# Changing an antibody against a VLRF1 release factor domain

A glutamate on one of the target's strands meets the starting antibody through a salt bridge, hydrogen bonds and close packing all at once. Nearby lie a helix with both acidic and hydrophobic side chains, and a proline-bearing loop. The target is a Micrococcales protein containing an Actinobacteria/chloroflexi VLRF1 release factor domain.

Target sequence: MTRCLEIAPERIGRWLDGFAERHDGARLTEEGAVVRAEGGDGAVAVGTSFPHDPLGVVLLRRGGYAVGLARDGRLTAHKCGTRYVQSRTAAGGWSQQRFARRRGNQADELVRAVSDHVLRLLPAGAGLRGMVVGGDRALVRDVLADPRLGHLVDLPRRELYDVPDPRLAVLQEAVRRGRAVWVDLDEPDTSG

Starting antibody Fv: VH: QVQLVQSGAEVKKPGASVKVSCETSGYNFYDTSISWVRQAPGHGLEWMGWIKPKNGNTNYAQKLQGRVTMTTDTSTSTAYMELRSLRSDDTAVYYCARTLLFLYVMAYWGQGTLVTVSS VL: DIQMTQSPSSVSASVGDRVTITCRASQGIGKKLAWFQHKPGKAPKLLIYAAKILLSGVPSRFSGSGSGTDFTLTISSLQPEDFATYYCQQYYSERWTFGQGTRLEIK

Predicted complex (target, then binder):
């Protein structure tokens, strides 16, 4: 049976103790950010760490965005907001061509506005060691393509693409999930 | 690939100080702890203290409080241990050791540095 | 500080023997115990942590057990390269301590 777990870095030691108890001991291997535990019964746990701090977080969906800076697992700066999209369809006499250009311009304006927040909250001088990104893949890609954000491109990165519409609580949860040890657990079938 | 390379042997007189270096490579120096352990001739291993490069926090063995200082230089990924007011019973091999990620166990060790304190 | 007491102080044994070394903590330490092997002229080598979790590269003839205050290290079939001094170490408290060591000698 295979499961994916997210274990707080502060709890991974106790979690590994439990793994060894359940699986008749364990043998541990460390390589880079990865820790592999093999149990006596053939169970395998592979934990991937993300210990980078300070941590930048960028979440963007069509319904909202959140940008944050975290230190020691706590947000120290953030900005959350919603996208305002207004359609002018009737009273102004807008053509389909003008309406299409306006929609395109509004998408570009959203991407630029979020990129401005990212630059302000996550500047090159902040000393960031890693990034967590999530939400709409295309929108996040467009934001991070801004040339002013080149200092973020090569940082270690985790991706969370199943997050709800961003607000402060979602941003705080993304910090927690991003700094967790992500454990892939493969346990023997006990039915047999 | 993880390496800890210590400075060479030293001979000191009583009352002097010694500073041993530990150059590290093959891992993210910022994200783990460095401990120092010594062994005097005919004696067992003695833990001296640890330092966290991330924030400079230290914890020293009680008997060494006031005589030991541990520091790091993150630009060179190097840890240092300074022992002051040396006595003859400080003659020992001094080791640096790195902990595992998330686990406070000394898994990777330097080659050791002999410090001899003699009059 | 937490005192770690090993028994015996030395063991004389032959290749192929089963050897057991014990370690007692002066107070409960849960499973926060490591075992080290130390040979003259070499750095100590971590064998086991959390009382029974082996490091990669450590032969399966080594095993550990115990929790609380009483711990054991067992070598199931002694090999020539196993003659060394063995230390337990607690990492439960802020200040870590080693046992005094158990010297394993060839008979």
């Amino acid at each position: 049976m295979t499961r994916c777990l997210e274990i707080a870095p502060e709890r991974i030691g106790r979690w590994l103790d439990g793994f060894a108890e359940r699986h008749d001991g364990a043998r541990l291997t460390e390589e880079g950010a990865v820790v592999r535990a093999e149990g006596g019964d053939g169970a395998v746990a592979v934990g991937t760490s993300f210990p980078h701090d300070p941590l930048g977080v960028v979440l963007l969906r069509r319904g909202g965005y959140a940008v944050g800076l975290a230190r020691d697992g706590r947000l120290t700066a953030h900005k959350c907001g919603t996208r305002y999209v207004q359609s002018r369809t009737a009273a102004g006499g807008w053509s389909q061509q003008r309406f299409a250009r306006r929609r395109g311009n509004q998408a570009d304006e959203l991407v630029r506005a979020v990129s401005d927040h990212v630059l302000r909250l996550l500047p090159a001088g902040a000393g960031l060691r890693g990034m967590v990104v999530g939400g709409d893949r295309a929108l996040v890609r467009d934001v991070l393509a801004d040339p002013r954000l080149g200092h973020l491109v090569d940082l270690p990165r985790r991706e969370l693409y199943d997050v709800p519409d961003p607000r402060l609580a979602v941003l705080q949860e993304a910090v927690r999930r991003g700094r967790a040890v992500w454990v892939d657990l493969d346990e023997p079938d006990t039915s047999g | 690939q993880v390496q800890l390379v210590q400075s060479g042997a030293e001979v000191k007189k009583p009352g002097a100080s010694v500073k041993v270096s530990c150059e590290t490579s093959g891992y993210n120096f910022y994200d783990t702890s460095i401990s120092w352990v010594r062994q005097a001739p005919g004696h067992g291993l003695e833990w001296m203290g640890w330092i966290k490069p991330k924030n400079g926090n230290t914890n020293y063995a009680q008997k060494l409080q006031g005589r030991v200082t541990m520091t790091t230089d993150t630009s060179t990924s190097t840890a240092y241990m300074e022992l002051r007011s040396l006595r003859s019973d400080d003659t020992a091999v001094y080791y640096c050791a790195r902990t595992l990620l998330f686990l406070y166990v000394m898994a990777y060790w330097g080659q050791g540095t002999l410090v001899t304190v003699s009059s | 500080d937490i005192q770690m007491t090993q028994s015996p102080s030395s063991v004389s044994a032959s290749v192929g023997d089963r050897v057991t070394i014990t370690c007692r903590a002066s107070q409960g330490i849960g499973k926060k115990l490591a075992w080290f092997q130390h040979k003259p002229g070499k750095a100590p080598k971590l064998l086991i942590y959390a009382a029974k979790i082996l490091l990669s590269g450590v032969p399966s003839r080594f095993s550990g057990s115990g929790s609380g205050t009483d711990f054991t290290l067992t070598i199931s079939s002694l090999q020539p390269e196993d003659f060394a001094t063995y230390y337990c170490q607690q990492y439960y408290s802020e200040r870590w301590t080693f046992g005094q060591g158990t010297r394993l000698e060839i008979k």

Every structure and outcome here is a computational prediction, and none comes from an assay. HC and LC mark the antibody's heavy and light chains, each numbered sequentially.

## LC Lys52His

LC Lys52, in CDR-L2, forms a salt bridge with Glu21 on the target's helix. Is the histidine variant predicted to bind worse than the running best, the starting design?

Yes, it is worse, and no reliable pose emerges. Histidine is shorter and mostly uncharged, so it probably suits this acidic patch poorly.

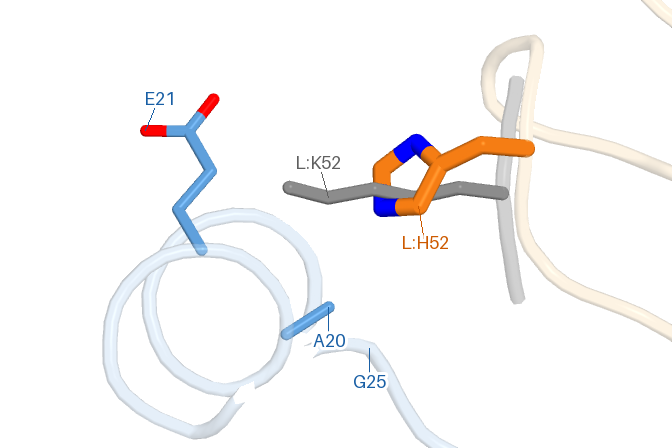
LC Lys52His near target Ala20 and Glu21, with the old side chain gray, the new one orange and target residues blue. The close-ups each come from a single predicted structure, whose polar contacts are dashed; the text goes by what most predictions agree on, which may be fewer bonds.

## HC Asn28Arg

HC Asn28, in CDR-H1, only grazes target His52. How would binding shift with arginine here?

It would likely weaken, so asparagine stays. The model cannot place this variant with confidence. Repulsion from nearby target Arg129 is one possible cause.

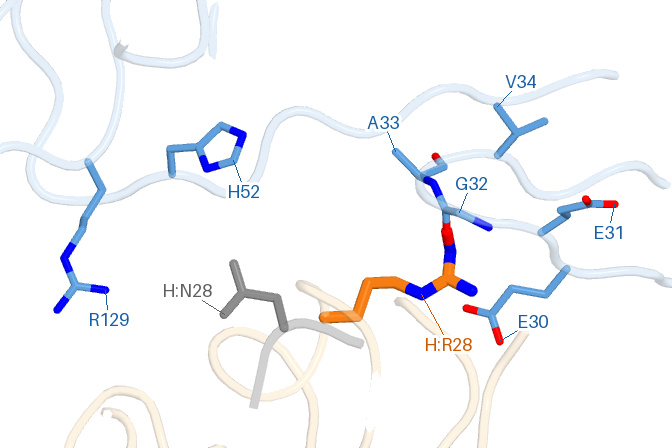
HC Asn28Arg with target His52, Arg129 and the stretch from Glu30 to Val34.

## LC Leu55Glu

The backbone of LC Leu55, in CDR-L2, hydrogen-bonds to target Arg27. Would you keep a glutamate here, cut it, or be indifferent?

Cut it; predicted binding worsens and the pose is uncertain. Glutamate could make the same backbone bond, so the contacts don't explain the loss. Leucine may help hold the loop in shape.

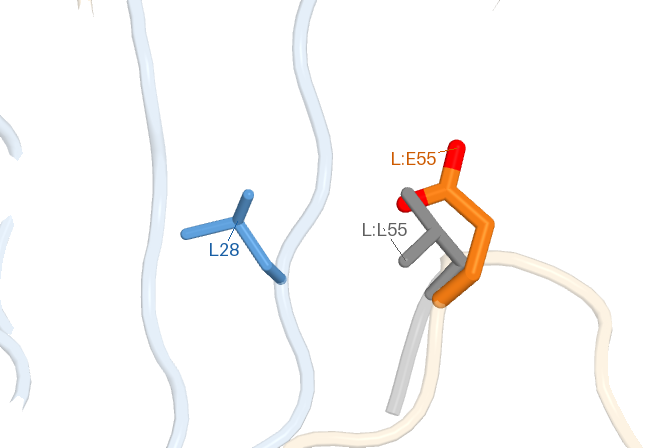
LC Leu55Glu near target Leu28, with the variant laid onto the earlier design's pose.

## HC Leu101Phe

HC Leu101, in CDR-H3, rests against target Glu30 and Ala33, and its backbone hydrogen-bonds to Glu30. Does phenylalanine affect binding?

It seems to: predicted binding weakens, and leucine remains. There is no trustworthy pose to inspect, but a rigid ring may be too bulky here.

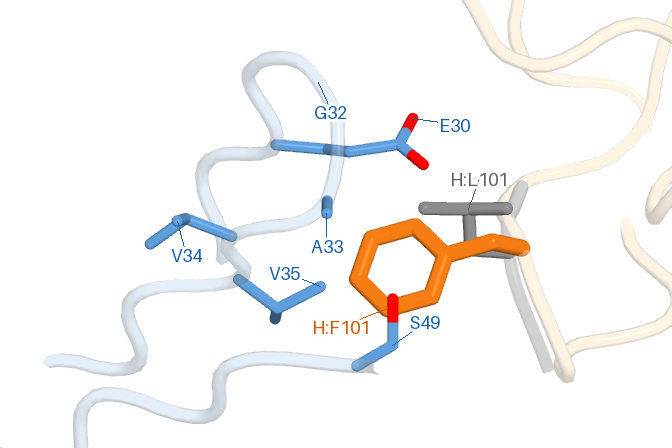
HC Leu101Phe with target Glu30, Ala33, Val35 and Ser49.

## HC Asp31Leu and Arg98Tyr

HC Asp31, in CDR-H1, lies against target Pro51, while HC Arg98, in CDR-H3, forms a salt bridge with target Glu30. True or false: leucine and tyrosine in their places would boost affinity?

False; predicted affinity goes down, with no dependable pose, and both changes are dropped. Tyrosine cannot supply the salt bridge, a plausible cost, though neither change is tested alone.

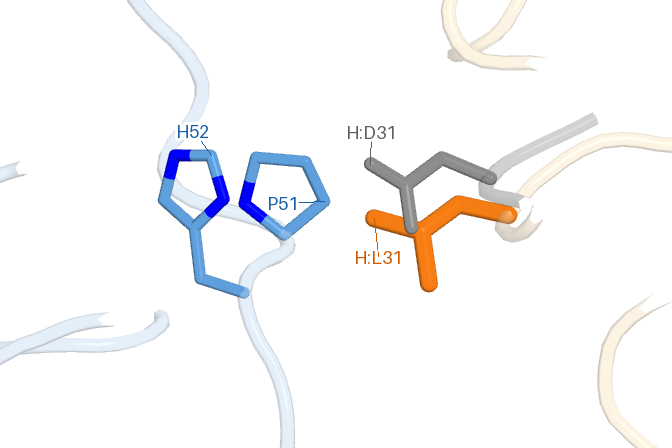
HC Asp31Leu near target Pro51 and His52, with the variant laid onto the earlier design's pose.

## HC Thr32Tyr

HC Thr32, in CDR-H1, makes no lasting contact with the target. Is the tyrosine variant predicted to bind worse than the running best?

No, it is better, and it becomes the running best. Tyrosine hydrogen-bonds to the backbone of target Gly32, probably because it spans a gap that threonine cannot. CDR-H3 contacts shift too: HC Leu101 and Phe102 both gain target Pro51, while losing Ala33 and Ser49 respectively.

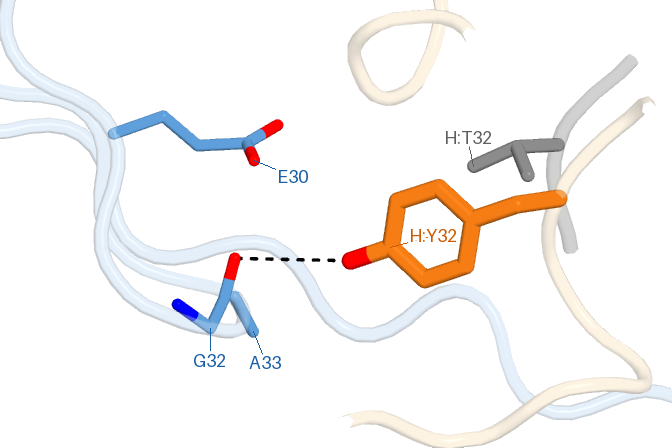
HC Thr32Tyr with target Glu30, Gly32 and Ala33.

## LC Tyr49Ser and Ile53Lys

LC Tyr49, a framework residue, leans on target Leu28, and LC Ile53, in CDR-L2, sits against target Ala20 and Ala26. How would binding shift with serine and lysine here?

It would likely weaken greatly, and the pair is discarded. No convincing pose is found. Removing a ring and adding a charge probably both suit this hydrophobic patch badly, but their effects cannot be separated.

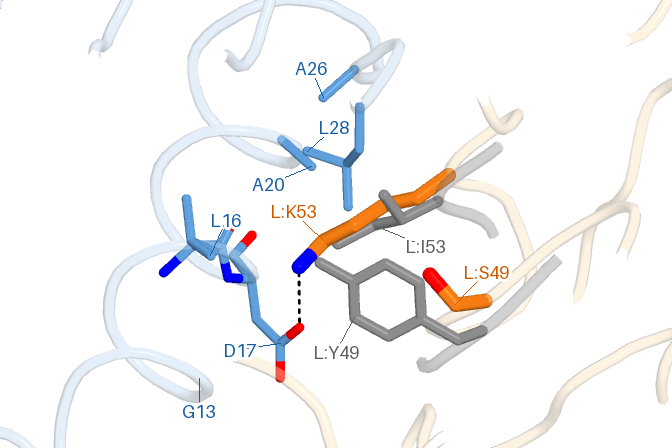
LC Tyr49Ser and Ile53Lys with target Leu16, Ala20, Ala26 and Leu28.

## HC Leu100Ile and LC Lys52Arg

HC Leu100, in CDR-H3, presses against target Glu30, while LC Lys52 touches target Glu21 and forms a salt bridge with it. Keep, cut, or indifferent?

Keep both; predicted binding improves. HC Ile100 still touches Glu30, but LC Arg52 only brushes target Ala20, Glu21 and Ala26, and HC Leu101 loses its backbone bond to Glu30. These contacts don't explain the gain, and neither change can claim it alone. Unlike histidine, arginine does preserve a long, positive side chain near the acidic helix.

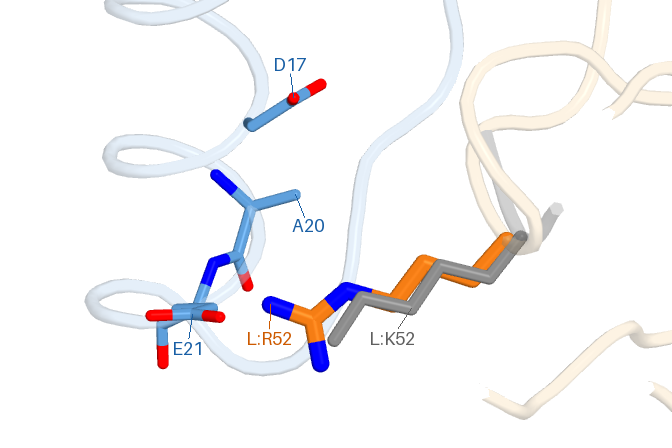
LC Lys52Arg with target Asp17, Ala20 and Glu21.

## LC Lys31Arg

LC Lys31, in CDR-L1, forms a salt bridge with target Glu21. Does swapping one positive residue for another affect binding?

It seems to: predicted binding improves, and the change is carried forward. LC Arg31 pairs with target Asp17, one helical turn from Glu21. LC Arg52 also gains a salt bridge to Asp17 and a hydrogen bond to its backbone. Arginine's reach and broad charged tip probably let the two engage the helix more fully.

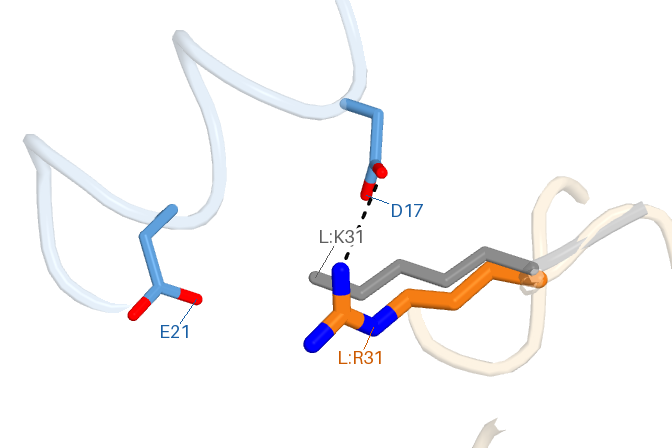
LC Lys31Arg with target Asp17 and Glu21.

## HC Leu101Ile

HC Leu101 now rests on target Pro51. True or false: isoleucine would boost affinity?

False; predicted affinity stays about level, so the running best keeps leucine. Isoleucine retains Pro51 and adds target Ser49, but the two similarly sized side chains apparently fill the space about equally well.

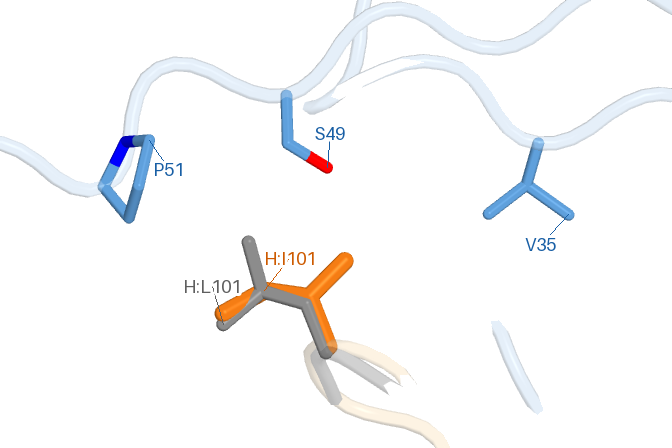
HC Leu101Ile with target Val35, Ser49 and Pro51.

## HC Thr99Asn, Leu101Ile and Phe102Asn

In CDR-H3, HC Thr99 has no persistent target contact, Leu101 touches target Pro51, and Phe102 lies against target Pro9, Ser49, Pro51 and Val181. Is the triple variant predicted to bind worse than the running best?

No, it is better, and all three changes are kept. HC Asn99 grazes target Glu30. HC Ile101 bonds to Glu30 through its backbone and nestles against Ala33, Ser49 and Pro51. HC Asn102 still touches Pro9 and hydrogen-bonds to Ser49. Elsewhere, HC Lys54 bonds to the backbone of target Pro51, and LC Ile53 reaches target Leu28.

Isoleucine alone made little difference, so the gain probably needs at least one asparagine. Replacing the bulky ring may let the loop settle more snugly.

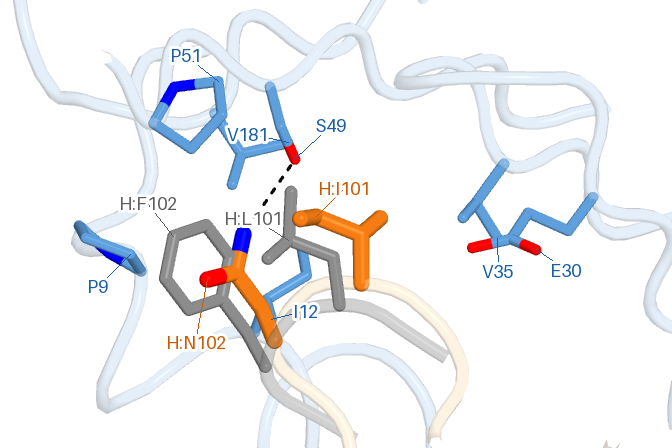
HC Leu101Ile and Phe102Asn with target Pro9, Glu30, Ser49, Pro51 and Val181.

## HC Tyr30Lys and Asn102Gly

HC Tyr30, in CDR-H1, lies against target Arg129, while HC Asn102 touches target Pro9 and bonds to Ser49. How would binding shift with lysine and glycine here?

It would likely weaken sharply, so neither is kept. HC Lys30 puts a positive charge beside Arg129. HC Gly102 loses the hydrogen bond and only skims target Pro9 and Ile12, and HC Ile101 loses Ser49. Repulsion and an emptier, more flexible loop could each contribute.

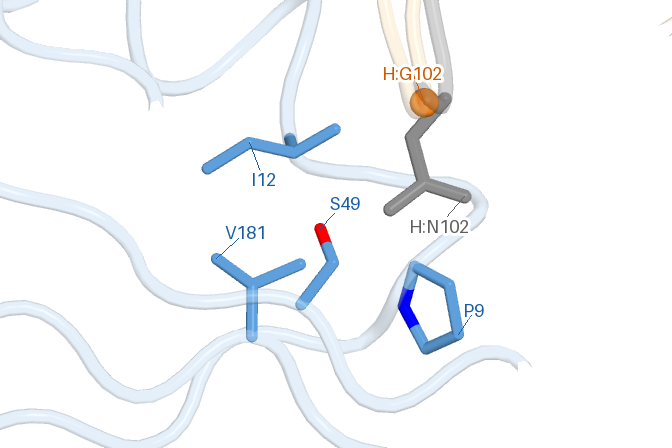
HC Asn102Gly with target Pro9, Ile12, Ser49 and Val181.

## HC Ile101Phe

HC Ile101 contacts target Ala33, Ser49 and Pro51, with a backbone bond to Glu30. Keep, cut, or indifferent to phenylalanine in this altered loop?

Cut; predicted binding worsens. The ring keeps the backbone bond and newly reaches target Val34, Val35, Gly47 and Val181, but leaves Pro51. HC Asn102 loses target Pro9 and Ser49, and LC Ile53 loses target Leu28. As the earlier phenylalanine trial suggests, the ring is probably too large, gaining contacts at its neighbors' expense.

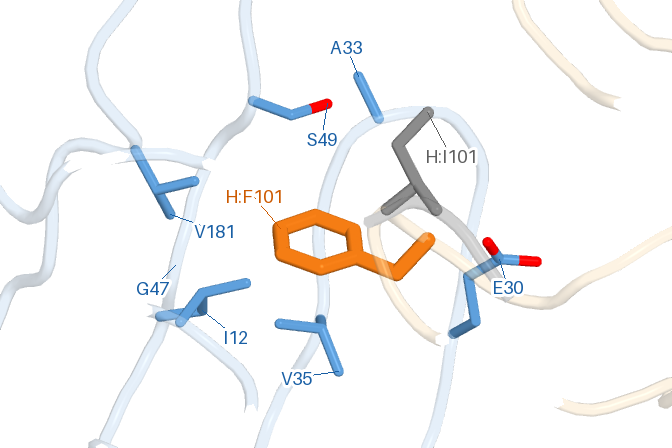
HC Ile101Phe with target Glu30, Ala33, Val35, Gly47, Ser49 and Val181.

## HC Leu103Arg

HC Leu103, in CDR-H3, sits against Ile12 and Leu16 on the target's helix. Does arginine affect binding?

It seems to: predicted binding weakens greatly, and leucine stays. Arginine touches target Gly13 and forms a salt bridge with Asp17, but LC Arg31 loses its hold on that aspartate. HC Lys54 trades its bond to target Pro51 for a salt bridge with Asp72. This and other new contacts apparently cannot repay the lost hydrophobic packing and the competition for Asp17.

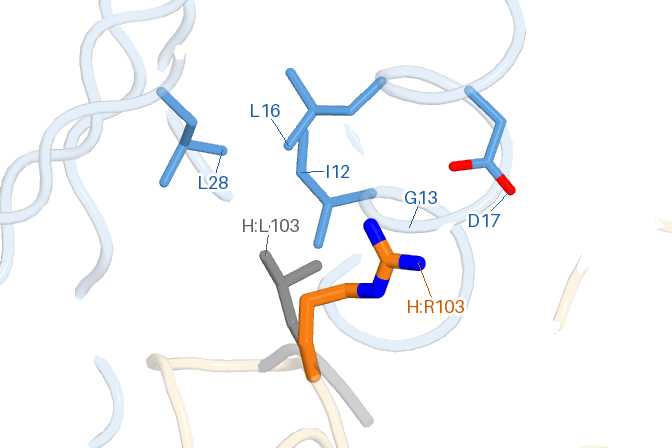
HC Leu103Arg with target Ile12, Gly13, Leu16 and Asp17.

## The overall best design

The best design carries HC Thr32Tyr, Thr99Asn, Leu100Ile, Leu101Ile and Phe102Asn, with LC Lys31Arg and Lys52Arg. It is predicted to bind far better than the start, with a confidently modelled interface.

Final sequence: VH: QVQLVQSGAEVKKPGASVKVSCETSGYNFYDYSISWVRQAPGHGLEWMGWIKPKNGNTNYAQKLQGRVTMTTDTSTSTAYMELRSLRSDDTAVYYCARNIINLYVMAYWGQGTLVTVSS VL: DIQMTQSPSSVSASVGDRVTITCRASQGIGRKLAWFQHKPGKAPKLLIYAARILLSGVPSRFSGSGSGTDFTLTISSLQPEDFATYYCQQYYSERWTFGQGTRLEIK

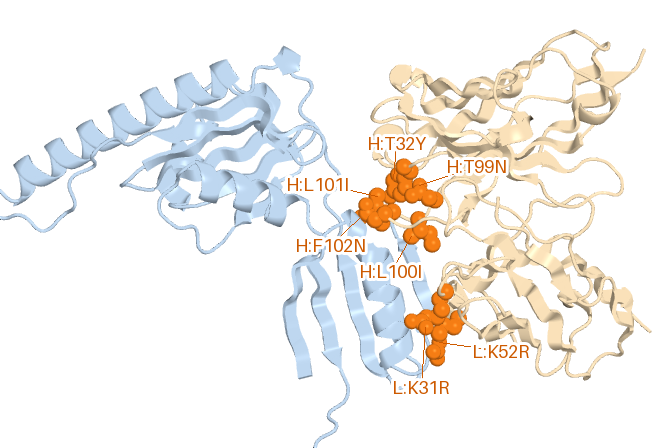
The final complex, with the target pale blue, the antibody pale orange and the changed side chains as orange spheres.

## What this target wants

The predictions favor surrounding target Glu30 with a salt bridge from HC Arg98, hydrogen bonds from HC Tyr108 and the HC Ile101 backbone, and packing from HC Ile100. Nearby, HC Tyr32 reaches the backbone of target Gly32. HC position 101 suits a medium aliphatic side chain, and asparagine at 102 works alongside it by bonding to target Ser49.

On the helix, the predictions favor arginines at LC 31 and 52 for target Asp17 and Glu21, and hydrophobic residues at HC 103 and LC 53 for the surface around Ile12, Leu16 and Ala20. The backbone of LC Leu54 to Val58 holds the target strand from Ala26 to Leu28.

They argue against a ring at HC 101, histidine at LC 52, glutamate at LC 55, and positive charge near target Arg129. They also disfavor trading hydrophobic packing for charge, even when a new salt bridge results.